# Tuning a minibinder against a DUF1036 protein

The target is a DUF1036 domain-containing protein from Hyphomicrobiales, possibly a single domain of it.

Target sequence: MRKQSAIHLAGIVIAGCVFSGSATAAPPAGCPTENEVRASVERYILEDWWSPSQRETWQIADVGDFSFGPIKYGSPRYSECPVRMEYSFRVWHNDGRIEETRKGVGETFSFFKNNFDEWRFTVGPS

Starting 93-residue minibinder: MTEEEEELVDRIEELMEEAAEKYPPPSGENAIRMFGGRRYGFEVLINRNVVLKFEDDEAYYYEYDENGNPKKKKMSLKEALEKAVELLEKYVA

Predicted starting complex, target first:
């Protein structure tokens, strides 16, 4: 399976406007880039947490408006890369209600690649 | 997911904990992994190799030959979970 969104989105850097605030140190060897982290979490939210079947079940019209905080890398071990990142997104209900979900506080993502070279993660307490 | 399928996932989670205790670092924390949501899409892995993938209401089981090459087989989620539990039980035994 080809990951289309993560790689194609990673190449856009707007010099002068977002120049300094988003630049952290290069990821440790064996870790996903910041764009790969954001794409992986966004994919998880859209395909798993709020999958099409979940949205149908709970009468959700849309999920979007993702906001990702600063990414902090821990020390990789056993081919896993610990990542901390706070994030939020909006959920639109069919009845017109809008709610904001905020996550990531006190949680650590453990990123790894499966044998198909796809980034995966688990989440646990810090 | 049916109750039976949920029980099988519960069993996989137990086996993940058993593997972590049996195989201390560096291998134990990665021995058996489950990624994704229980009901909507997930993968079960042994040592980073996908053995079961559930996606878009379809389930796939992966068998590996002597050279490590995967052979993908489509089946029901229940059948894939049963096969995964059997394999994982042998892995931690």
């Amino acid at each position: 399976m080809r990951k289309q969104s993560a790689i194609h989105l990673a190449g856009i850097v707007i010099a002068g406007c977002v120049f300094s605030g988003s630049a952290t140190a290069a990821p440790p060897a064996g870790c996903p880039t910041e764009n790969e982290v954001r794409a992986s979490v966004e994919r998880y939210i859209l395909e798993d947490w709020w999958s099409p079947s979940q949205r149908e079940t709970w009468q959700i019209a849309d999920v979007g408006d993702f906001s990702f905080g600063p990414i902090k890398y821990g020390s990789p071990r056993y081919s896993e890369c610990p990542v901390r990142m706070e994030y939020s997104f909006r959920v639109w209900h069919n009845d017109g209600r809008i709610e904001e979900t905020r996550k990531g506080v006190g949680e650590t993502f453990s990123f790894f690649k499966n044998n198909f070279d796809e980034w995966r993660f688990t989440v646990g307490p810090s | 997911m049916t109750e039976e399928e949920e029980e099988l996932v519960d069993r996989i989670e137990e086996l993940m904990e058993e593997a972590a205790e049996k195989y201390p670092p560096p291998s134990g924390e990665n021995a058996i992994r489950m990624f994704g949501g229980r009901r909507y899409g997930f993968e079960v892995l042994i040592n980073r190799n996908v053995v079961l993938k559930f996606e878009d209401d379809e389930a796939y089981y992966y068998e590996y030959d002597e050279n490590g090459n995967p052979k993908k087989k489509k089946m029901s989620l229940k059948e894939a979970l049963e096969k995964a539990v059997e394999l994982l039980e042998k892995y931690v035994a």

All structures here are models, and every effect on binding is computed from them, not measured.

The binder presents a sheet and its loops to the target. Binder L45, V50, Y62 and P70 cover target F112, N114 and F116, while binder F35 lies against target R120 and F121. Salt bridges join binder R33 to target E80 and binder E43 to target R120. At the edges, the binder loop carrying P26 rests on target Y78, and binder Y40 reaches target Q54. This design is our first lead.

## 1. Positions 35 and 45

Changing F to P at position 35 and L to K at position 45 is predicted to weaken binding sharply. No reliable pose emerges. Proline suits strands poorly, and lysine puts a charge where leucine covered target F112 and N114, so either could be responsible.

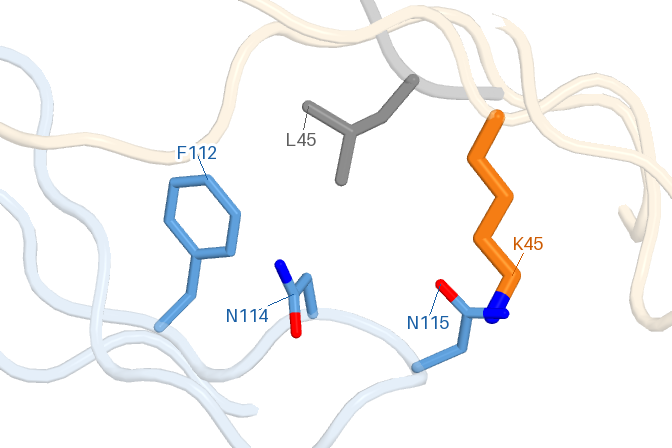
L to K at position 45, overlaid on the earlier pose near target F112, N114 and N115, with the old side chain gray, the new one orange and target residues blue. Throughout, dashed lines are the polar contacts of just the one model drawn; the text counts only contacts that most of the models share.

## 2. Position 34

The model suggests that M to S at position 34 lowers affinity. The mutant cannot be placed with confidence. Methionine only grazes target T122, so contacts do not explain this; perhaps it supports the binder's own fold.

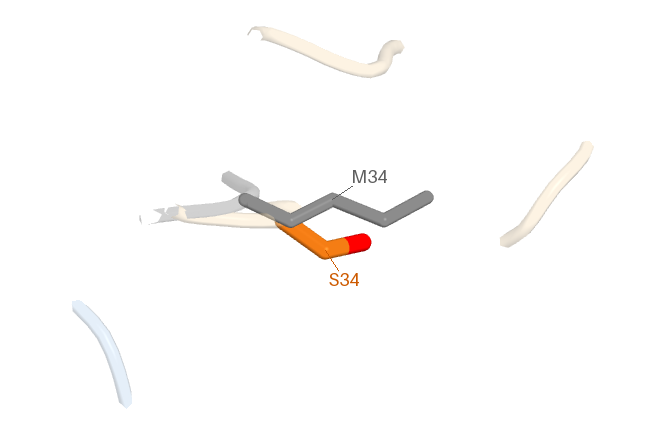
M to S at position 34, overlaid on the earlier pose, with no target residue near enough to draw.

## 3. Positions 40 and 55

Against the current lead, the mutant with Y to H at position 40 and E to R at position 55 ranks higher for predicted binding. Histidine trades tyrosine's hydrogen bond to target Q54 for packing on W49. Arginine forms a salt bridge with target E47, where glutamate had no stable partner, although it also nears the positive R120. Charge pairing plausibly helps, but neither mutation is tested alone. Both are carried forward.

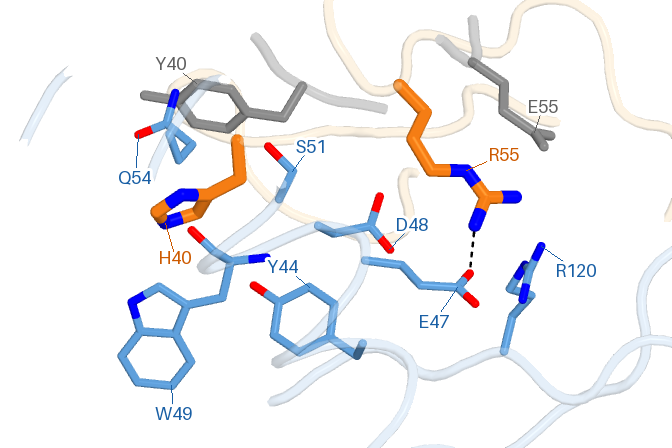
Y to H at position 40 and E to R at position 55, among target residues including E47, W49, Q54 and R120.

## 4. Positions 34 and 43

The mutant with M to E at position 34 and E to K at position 43 shows much poorer predicted binding. Its placement is uncertain. Binder E43 hydrogen-bonds to target N114 and pairs with R120, which lysine would probably repel, but losing M34 may also contribute.

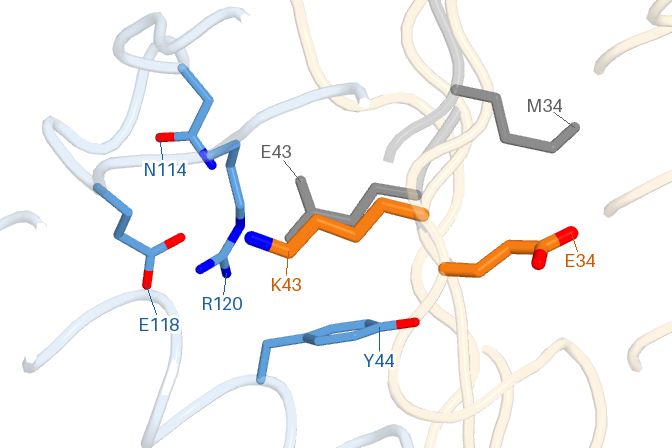
E to K at position 43 and M to E at position 34, overlaid on the earlier pose with target Y44, N114, E118 and R120.

## 5. Positions 45 and 62

Together, L to Q at position 45 and Y to H at position 62 greatly weaken modelled binding. There is no dependable pose to inspect. The original side chains cover target F112 and F116 respectively, and more polar replacements probably suit those rings less well.

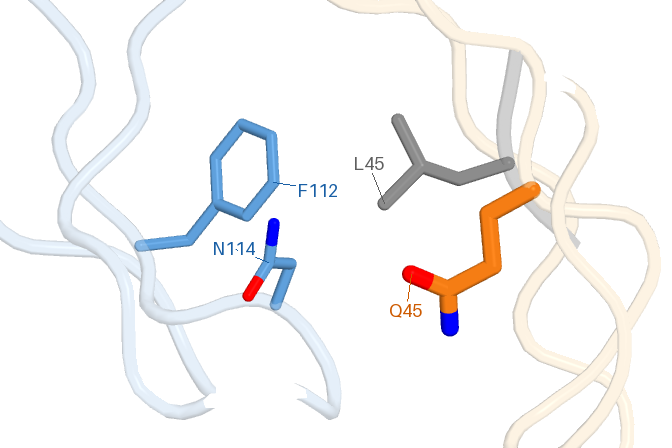
L to Q at position 45, overlaid on the earlier pose beside target F112 and N114.

## 6. Position 35

The model suggests that F to R at position 35 leaves affinity far lower. The complex has no well-defined arrangement. In the current lead, phenylalanine packs against target Y44, R120 and F121; a positive charge likely fits badly among aromatic rings and another arginine.

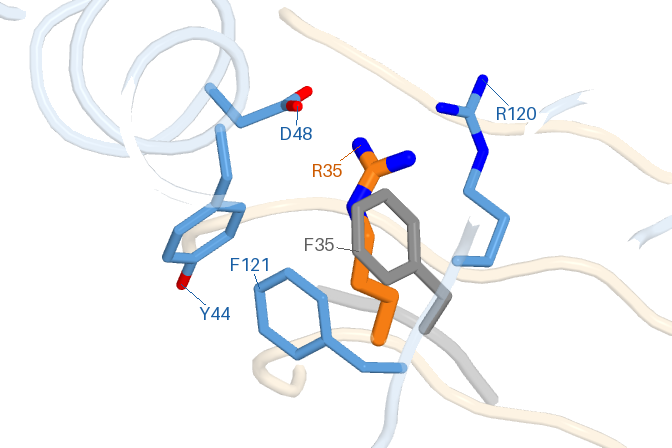
F to R at position 35, overlaid on the earlier pose with target Y44, D48, R120 and F121.

## 7. Position 33

Compared with the current lead, R to Q at position 33 ranks higher for predicted binding. Glutamine keeps the packing on target F112 and replaces the salt bridge to E80 with a hydrogen bond. Binder E29 gains a salt bridge to target R77, and binder N30 and R48 gain hydrogen bonds to the target's Y78 backbone. The shorter side chain may let its neighbors settle. This becomes the current lead.

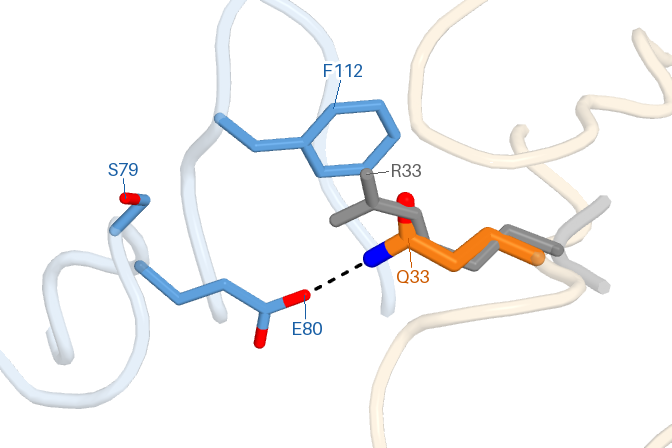
R to Q at position 33, beside target S79, E80 and F112.

## 8. Position 49

The mutant with N to I at position 49 shows poorer computed binding. Both side chains pack on target N115, whose amide may prefer a polar neighbor. Farther away, binder H40 gains contact with target Q54, but binder E29 and D56 lose target R77 and S51 respectively. The cause is unclear.

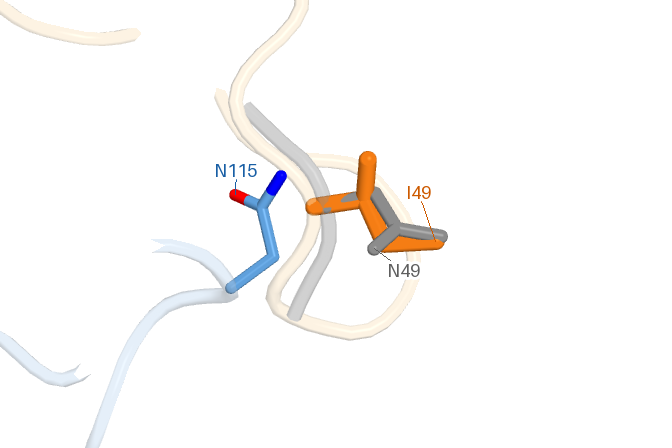
N to I at position 49, next to target N115.

## 9. Positions 35 and 48

Combining F to D at position 35 with R to N at position 48 is expected to weaken binding considerably. Aspartate pairs with target R43 and still touches Y44, but gives up the packing on R120 and F121 and approaches the negative D48. Asparagine keeps the backbone hydrogen bond to target N115 while losing Y78, S79 and F112. New salt bridges, including binder K53 to target E118, apparently cannot compensate.

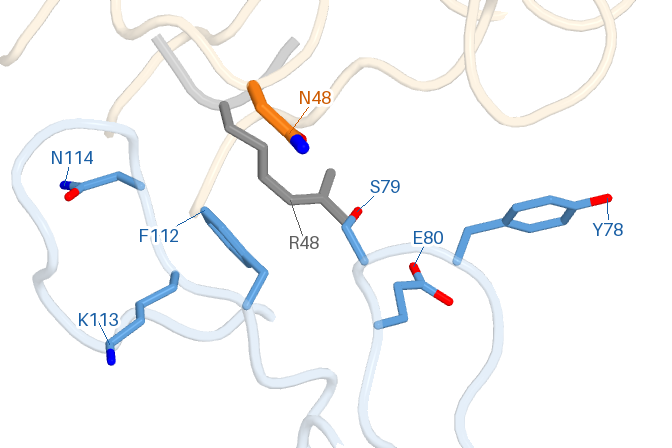
R to N at position 48, with target Y78, S79, E80, F112, K113 and N114.

## 10. Position 50

The model suggests that V to T at position 50 reduces affinity steeply. It finds no convincing pose. Valine packs on target N114 and F116 while its backbone bonds to N115. Threonine has nearly the same shape, so the likely cost is burying a hydroxyl in place of a methyl.

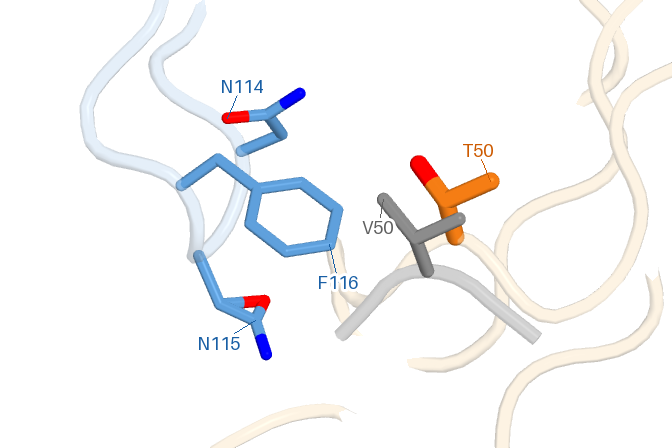
V to T at position 50, beside target N114, N115 and F116.

## 11. Positions 48 and 53

Set against the current lead, R to K at position 48 with K to R at position 53 ranks lower for predicted binding. Lysine retains target F112 and N115 but drops the hydrogen bonds to the Y78 and S79 backbone. The new arginine pairs with target E118, still close to R120. Binder E29 and N30 also lose contacts with target Y78, and binder E43 its bond to target N114, which together may outweigh the gain.

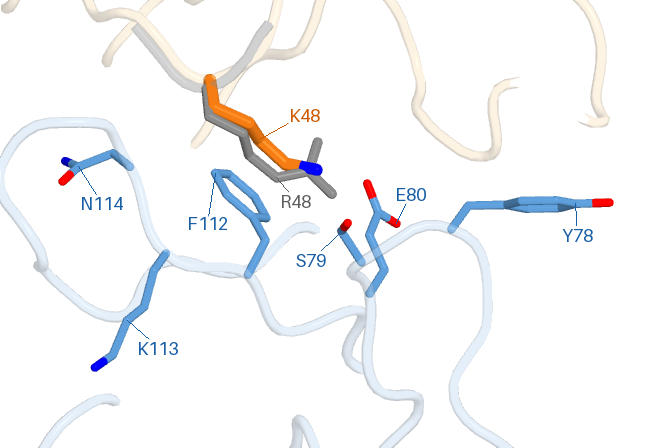
R to K at position 48, near target Y78, S79, E80 and F112.

## 12. Positions 35 and 48

The mutant with F to A at position 35 and R to K at position 48 shows better predicted binding. Alanine leaves target Y44, R120 and F121 and touches F112. Lysine again drops the bonds to target Y78 and S79, but now forms a salt bridge with E80. Binder K53 pairs with target E118 and binder H40 bonds to target Q54, though binder N30 loses its bond to target Y78.

The same lysine appeared in mutant 11, so its value may depend on context; perhaps a small, uncharged residue at 35 lets the sheet reseat. Both mutations are kept.

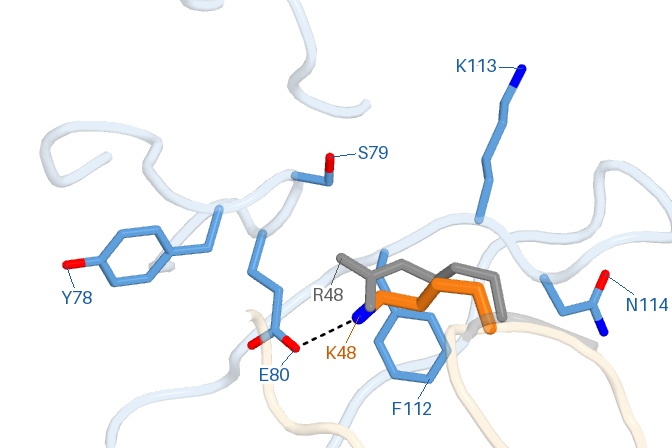
R to K at position 48, shown with target Y78, S79, E80 and F112.

## 13. Positions 34 and 35

Changing M to T at position 34 and A to P at position 35 weakens predicted binding severely. No trustworthy pose results. Proline lacks a backbone NH and may distort the strand that meets target F112, although replacing M34 was also unfavorable by itself.

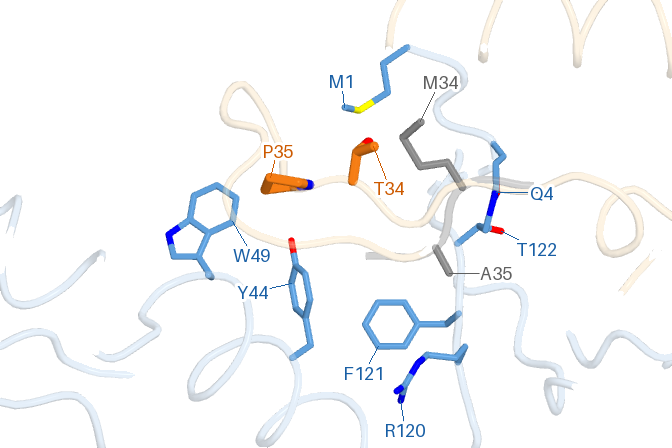
A to P at position 35 and M to T at position 34, overlaid on the earlier pose near target Y44, W49, R120, F121 and T122.

## 14. Positions 34 and 62

The model suggests that M to E at position 34 with Y to D at position 62 leaves affinity much lower. The docking is again unresolved. Aspartate is a poor substitute for a ring against target F116, but its effect cannot be separated from the loss of methionine.

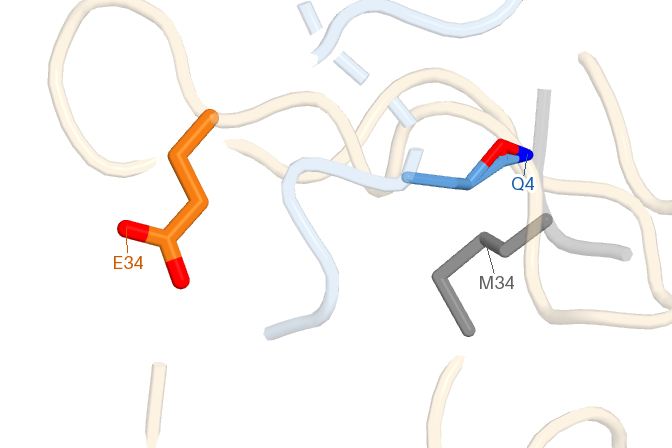
M to E at position 34, overlaid on the earlier pose near target Q4.

## 15. Positions 16 and 56

Relative to the current lead, M to A at position 16 with D to K at position 56 ranks higher for predicted binding. Position 16, in a helix, has no lasting target contact either way. Aspartate 56 touched target S51, P52 and S53; lysine instead packs on E47 and makes a backbone hydrogen bond to D48. Binder D57 picks up target S51, while binder H40 loses its bond to target Q54 and binder R55 nears target arginines. A positive residue plausibly suits this acidic stretch, though alanine may contribute indirectly. Both mutations stay.

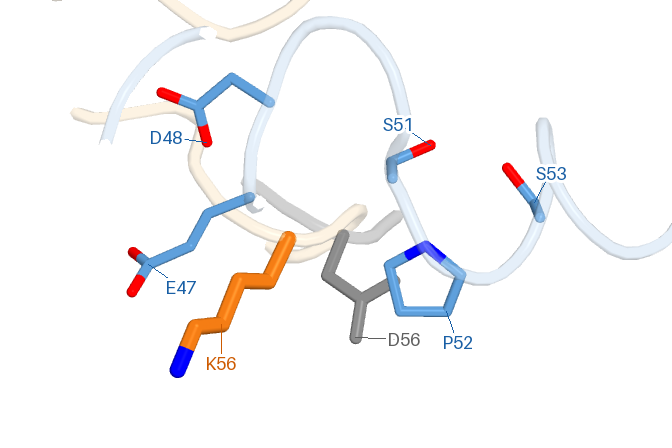
D to K at position 56, with target E47, D48, S51, P52 and S53.

## 16. Position 26

The mutant with P to L at position 26 shows far poorer modelled binding. Proline rests on target Y78, which leucine hardly reaches. The pose moves, and binder K56 and D57 lose target E47 and S51 respectively. Proline's rigidity probably holds the loop in place.

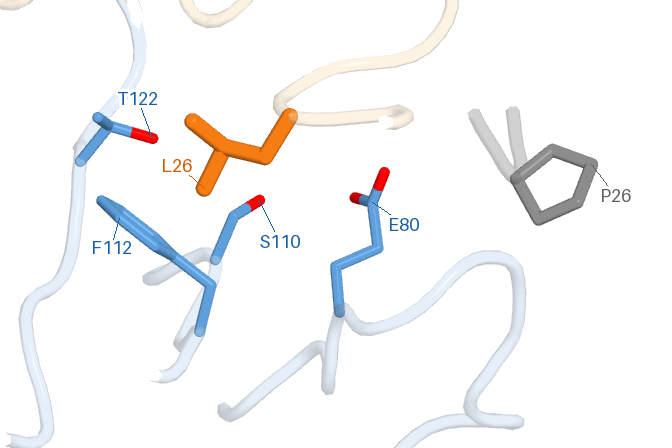
P to L at position 26, with the old binder overlaid on the new pose near target E80, S110, F112 and T122.

## What the predictions favor

Mutant 15 is the best design, with far better predicted binding than the start and a confidently modelled interface. It carries A16, Q33, A35, H40, K48, R55 and K56.

Final sequence: MTEEEEELVDRIEELAEEAAEKYPPPSGENAIQMAGGRRHGFEVLINKNVVLKFRKDEAYYYEYDENGNPKKKKMSLKEALEKAVELLEKYVA

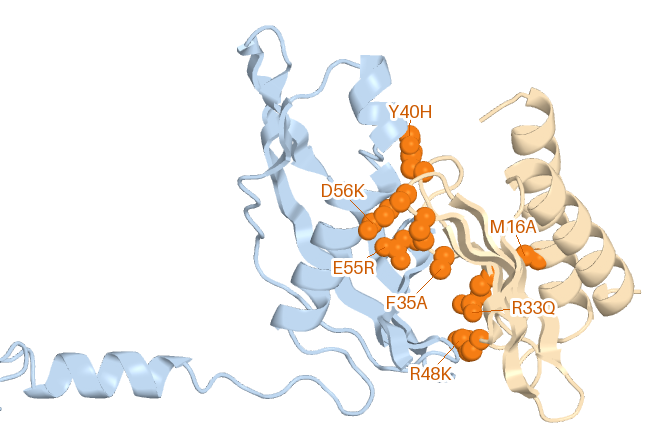
The final complex, with the target pale blue, the binder pale orange and side chains that differ from the start as orange spheres.

The predictions favor nonpolar or aromatic cover for target F112, N114 and F116, supplied by binder L45, V50 and Y62, with backbone hydrogen bonds from binder 48 and 50 to target N115. Around that core, they favor binder E43 against target R120, Q33 and K48 against target E80, and positive residues at binder 55 and 56 facing target E47 and D48. Several of these preferences rest on paired mutations.

They also favor keeping binder P26 on target Y78, N49 beside target N115, and M34 despite its slight contact. Binder position 35 accepts phenylalanine or alanine, but every mutant with a charge or proline there fares badly. Avoid adding polarity to the core, where even a single hydroxyl at binder position 50 is predicted to be costly.